# Nanobody replacements against an LprI domain protein

The target is the lysozyme inhibitor LprI N-terminal domain-containing protein from Rhodobacterales.

Target sequence: MGGLKTYLRVPALLCALSAPLAAQAQPDIPDDPLRFFATCAGRMSALMEHQWIVDGPASDVTKLHRAAVLDLVAALTPPGDEARVMTWRIEAKAAHAALLGQSRHGDHSGTARAARQASALQDQCMALLS

Starting nanobody, numbered sequentially along the chain: QVQLVQSGGGLVQAGGSLRLSCAASVRISSIFAMGWYRQAPGKQRELVADIFRNGYINYADSGKGRFTISRDNAKNTVYLQMNRLKPEDTAVYYCHAVDLGGGVTDAWGQGTQVTVSS

All structures and binding effects described here are computed, and none is measured.

## R53Y/V104T

What does R53Y/V104T, in the binder's CDR2 and CDR3, do to the starting design?

Result: Predicted affinity falls sharply. Binder R53 originally hydrogen-bonds to the backbone of target S130, while V104 rests against target A68, D71 and L72. The mutant cannot be placed reliably. Threonine's hydroxyl may suit that largely nonpolar patch poorly, but the two effects cannot be separated.

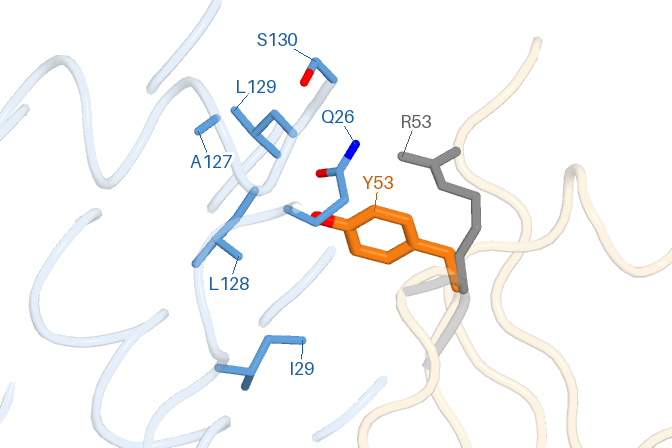
R53Y overlaid on the earlier pose near target I29 and S130, with the old side chain gray, the new one orange and target residues blue. Dashes in these pictures mark polar contacts in a single prediction; the discussion ignores those that don't recur across predictions.

## Y56S/L100G

How does Y56S/L100G, which shrinks a side chain in each of those loops, fare?

Result: It scores far below the start. Binder Y56 covers target I29, D31 and P33 and hydrogen-bonds to the P30 and D31 backbone, whereas L100 only grazes target L72 and L129. No dependable pose emerges, plausibly because serine cannot fill the ring's space.

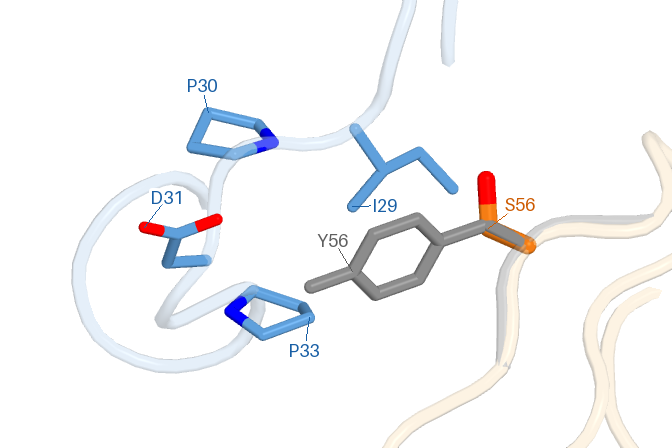
Y56S overlaid on the earlier pose beside target I29, P30, D31 and P33.

## Y56E/V104Y

What follows from Y56E/V104Y?

Result: The pair is predicted to impair binding severely. Glutamate would bring negative charge toward the target's acidic D31 loop, and tyrosine might crowd the helix at target A68 and L72. Both ideas are inferences, since the mutant's position is unresolved.

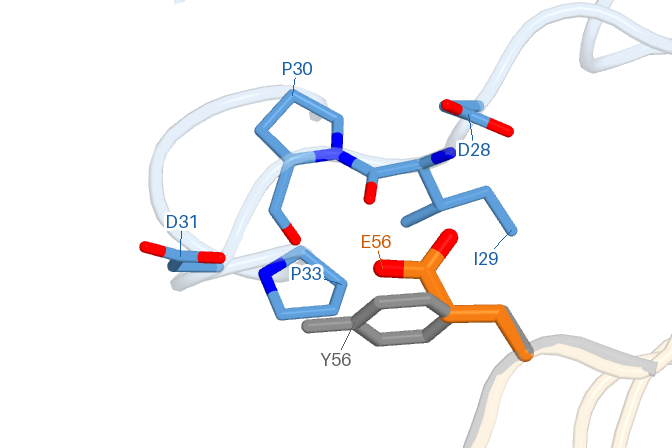
Y56E overlaid on the earlier pose near target D28, D31 and P33.

## D50L/L100I

How does D50L/L100I, in CDR2 and CDR3, compare with the start?

Result: It is inferior by the score. Binder L50 merely brushes target L76, as the aspartate did, and I100 adds only a faint touch on target L128. Meanwhile, binder Y56 loses its hydrogen bond to target P30, and V104 loses contact with target A68. The new hydrophobic side chains seem to bury too little to compensate.

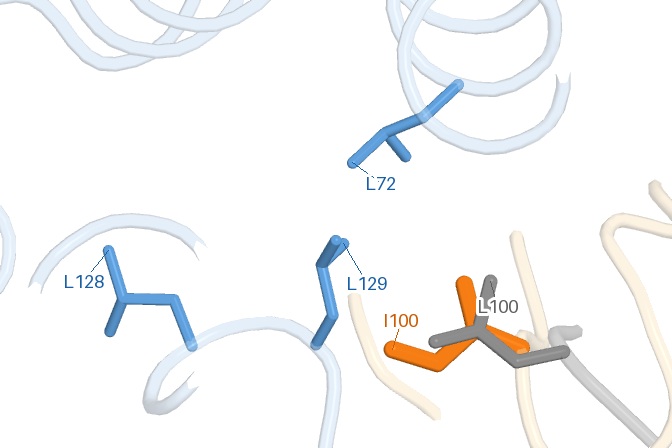
L100I beside target L72, L128 and L129.

## L100T/V104A

What happens with the CDR3 mutant L100T/V104A?

Result: Predicted binding is reduced. Both original side chains reach target L72, V104 more firmly, and both replacements offer less nonpolar surface. Thinner cover over that helix is a possible cause, though the modelled complex is too uncertain to show it.

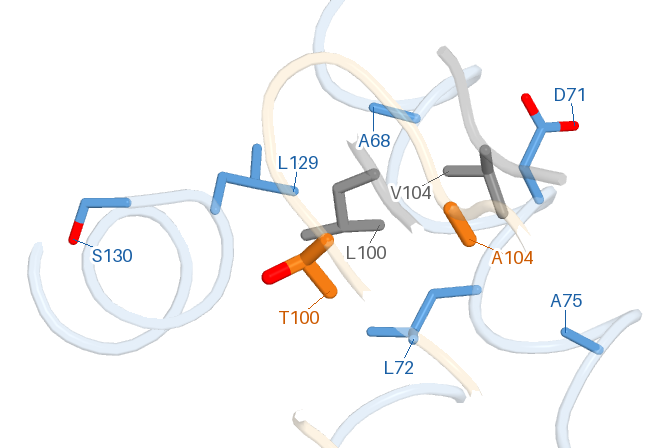
V104A and L100T near target A68, D71, L72 and L129.

## V98L/V104D

Where does V98L/V104D, also in CDR3, leave the design?

Result: It scores below the start. The binder adopts a different pose, with residue 98 leaving target A75 for M48 and K63. Binder D104 now forms salt bridges with target R66 and R89, hydrogen-bonds to S45 and R89, and lies against K93. Aspartate probably suits this basic surface better than the one around target D71, yet the new contacts bring no net gain.

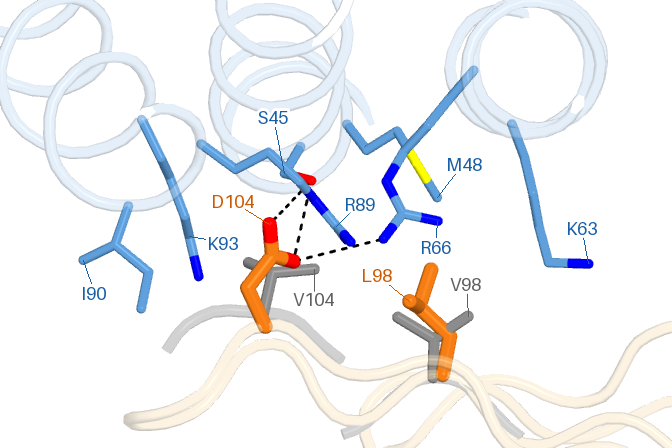
V104D and V98L, with the old binder overlaid on the new pose, near target M48, K63, R66 and R89.

## F52I/Y56A

What is the effect of F52I/Y56A in CDR2?

Result: Predicted affinity drops steeply. Binder F52 sits against target I29, P33 and F37, sharing the first two with Y56. Aromatic rings stack well on proline, so removing both from around P33 may explain why no trustworthy pose is found.

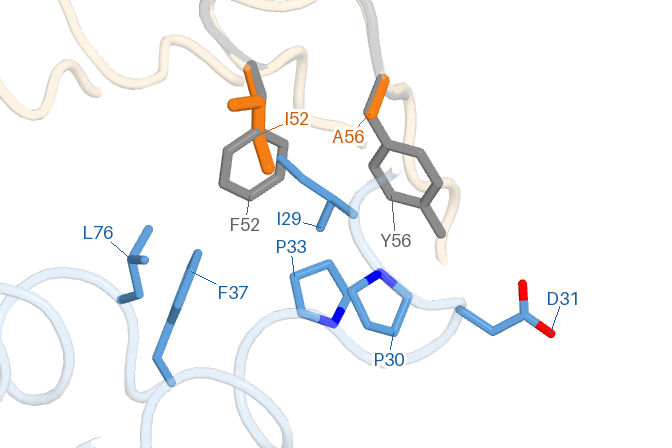
Y56A and F52I overlaid on the earlier pose near target I29, P33 and F37.

## F32I/V98L

How does F32I/V98L, spanning CDR1 and CDR3, perform?

Result: It is greatly inferior by the score. In the start, binder F32 bridges target F37 and L72, and V98 meets target A75. Both replacements remain hydrophobic, yet the mutant's placement is unreliable, suggesting that shape matters at one or both positions.

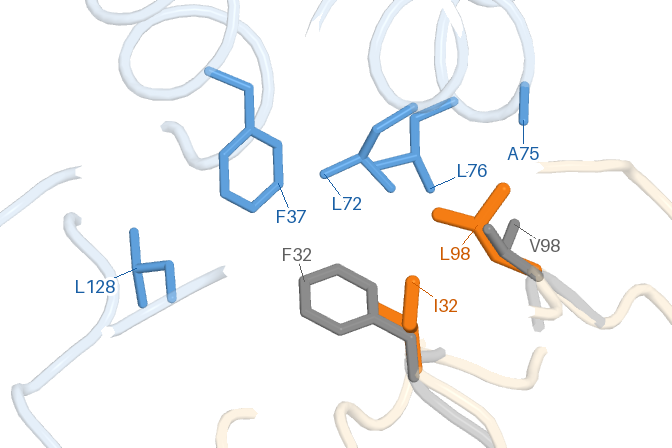
F32I and V98L overlaid on the earlier pose near target F37, L72 and A75.

## F52I/Y56H

What changes with F52I/Y56H?

Result: Predicted binding is strongly reduced, and the start remains the best design so far. Histidine keeps a ring at binder position 56, but a smaller, more polar one that may not span target I29 to P33. With F52 also replaced and no clear pose, the cause stays open.

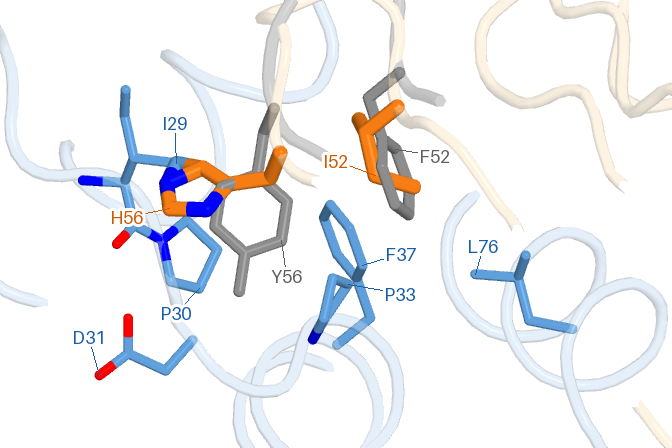
Y56H and F52I near target I29, D31, P33 and F37.

## D99G/D106T

What does the CDR3 mutant D99G/D106T do?

Result: It is predicted to improve binding and becomes the best design so far. Binder residue 99 has no lasting target contact before or after, and T106 touches target A75 more lightly than D106 did.

Elsewhere, binder F32 gains contact with target I29, framework L47 reaches target P78, and N54 hydrogen-bonds to the target's I29 backbone. Binder R53 loses its bond to target S130, and Y56 loses both its I29 contact and its P30 bond. These exchanges do not clearly explain the gain. Removing two negative charges may help near an acidic target surface, or glycine may let CDR3 settle differently.

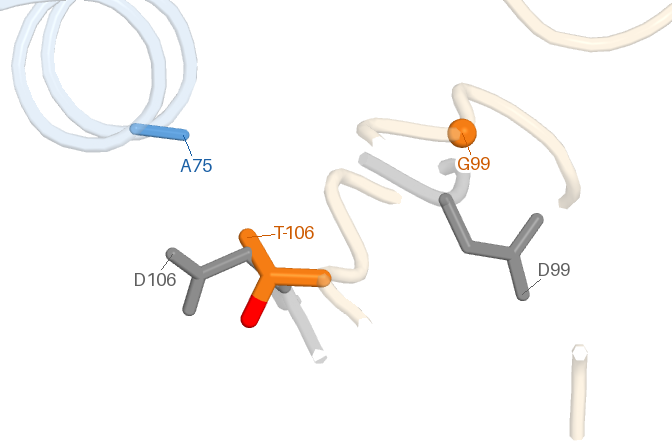
D106T and D99G, shown with target A75.

## F52I/R53K

With D99G/D106T carried forward, how does F52I/R53K fare?

Result: Predicted affinity falls. Binder F52 now lies against target P33 and L76, whereas I52 only skims I29. K53 gives up arginine's faint contact with target I29. Binder F32 gains target L128, but N54 loses its I29 hydrogen bond and Y56 loses target D32. The missing phenyl ring looks the likelier cause, since it made the firmer contacts.

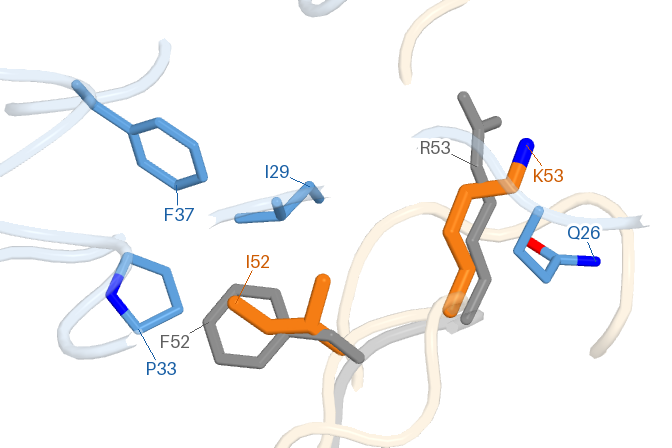
F52I and R53K, with the old binder overlaid on the new pose, near target I29, P33 and F37.

## A33S/F52N

What comes of adding A33S/F52N, in CDR1 and CDR2?

Result: The mutant scores well below the best design so far, by a large margin. Binder A33 lightly touches target L76, and F52 covers both L76 and P33. Two polar replacements probably match this hydrophobic surface poorly, although no reliable pose is available to check.

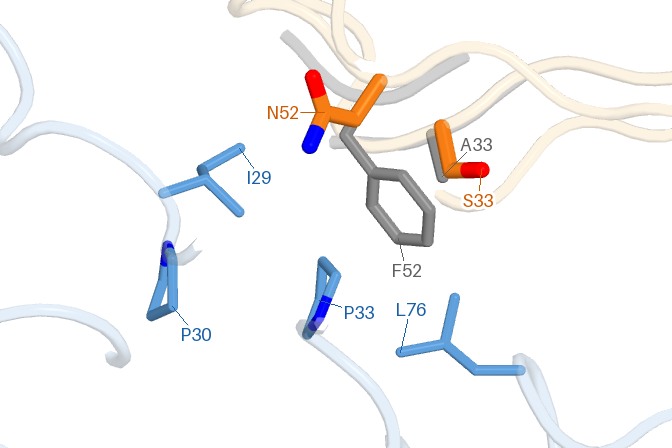
F52N and A33S near target P33 and L76.

## Y56F/V98F

How does the design respond to Y56F/V98F?

Result: Predicted binding is greatly reduced. Binder Y56 lines target D31, D32 and P33, while V98 fits against target A75 and L76. Losing the hydroxyl beside the acidic loop could hurt, as could forcing a large ring against the helix. The mutant's uncertain placement leaves both possible.

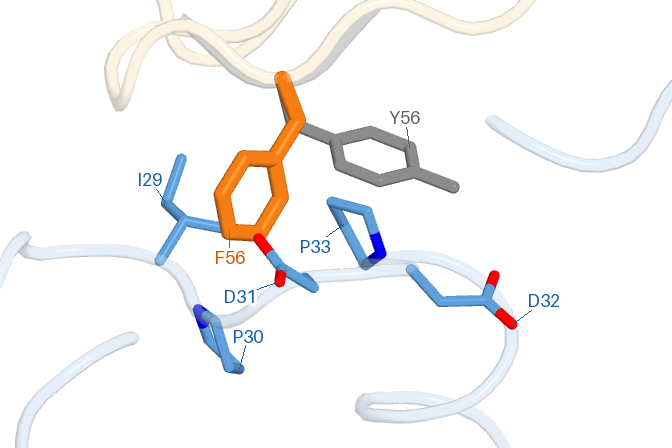
Y56F overlaid on the earlier pose beside target D31, D32 and P33.

## F32L/Y56E

What does F32L/Y56E do?

Result: It is far inferior by the score. Binder L32 retains phenylalanine's contacts with target I29, F37 and L72. E56 keeps contact with target P33, but no longer lines D31 and D32, and sets its negative charge close to D31. Repulsion and lost ring contact are the likelier causes, though leucine may contribute.

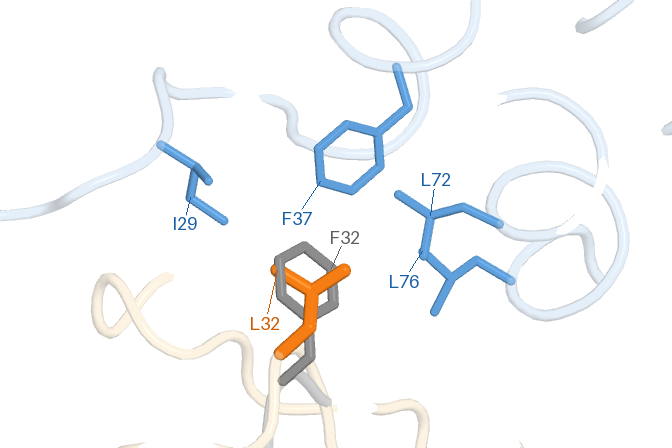
F32L beside target I29, F37, L72 and L76.

## R53Y/L100R

How does R53Y/L100R compare with the best design so far?

Result: Predicted affinity rises sharply, and both replacements are kept. Binder R53 only grazed target I29, but Y53 settles against P33 and F37, adding a ring to that hydrophobic patch. Binder residue 100 leaves target L72, and its long arginine side chain lies along target S130, hydrogen-bonding to the L128 and S130 backbone. These gains apparently outweigh binder F32 losing target I29 and F37, and N54 losing its I29 bond.

Neither replacement can take sole credit. R53Y also appeared in a much poorer mutant, alongside V104T and without D99G/D106T, so its value has to be read in context.

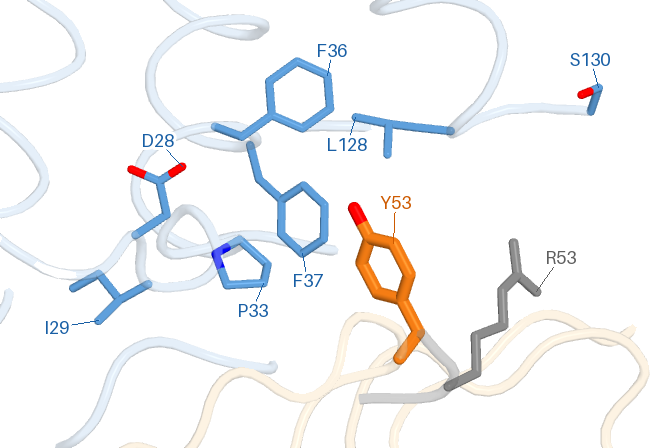
R53Y near target I29, P33, F36 and F37.

## The final design

The best design overall is R53Y/D99G/L100R/D106T. It scores far above the start, and its interface is predicted with confidence.

Final sequence: QVQLVQSGGGLVQAGGSLRLSCAASVRISSIFAMGWYRQAPGKQRELVADIFYNGYINYADSGKGRFTISRDNAKNTVYLQMNRLKPEDTAVYYCHAVGRGGGVTTAWGQGTQVTVSS

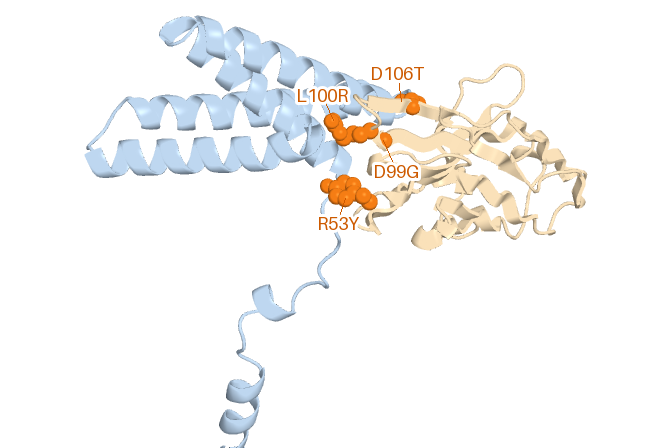
The final complex, with the target pale blue, the binder pale orange and side chains that differ from the start as orange spheres.

## What this target wants from a binder

The predictions favor aromatic CDR2 side chains around target P33. Binder F52 also reaches target L76, Y53 reaches F37, and Y56 lines D31 and D32. Polar N54 supports them with a hydrogen bond to the target's D31 backbone.

Along the target helix from D71 to L76, they favor retaining the binder's hydrophobic F32 and compact V98 and V104, with framework L47 against target P78 just beyond. The favored design also has arginine at binder position 100, bonding to the target's C-terminal backbone, and neutral residues at 99 and 106.

The predictions argue against removing the ring at binder position 52, replacing Y56 (notably with an acid facing target D31), or changing the size or polarity of V98 and V104. Because every mutant carried two replacements, these preferences for individual positions remain inferences.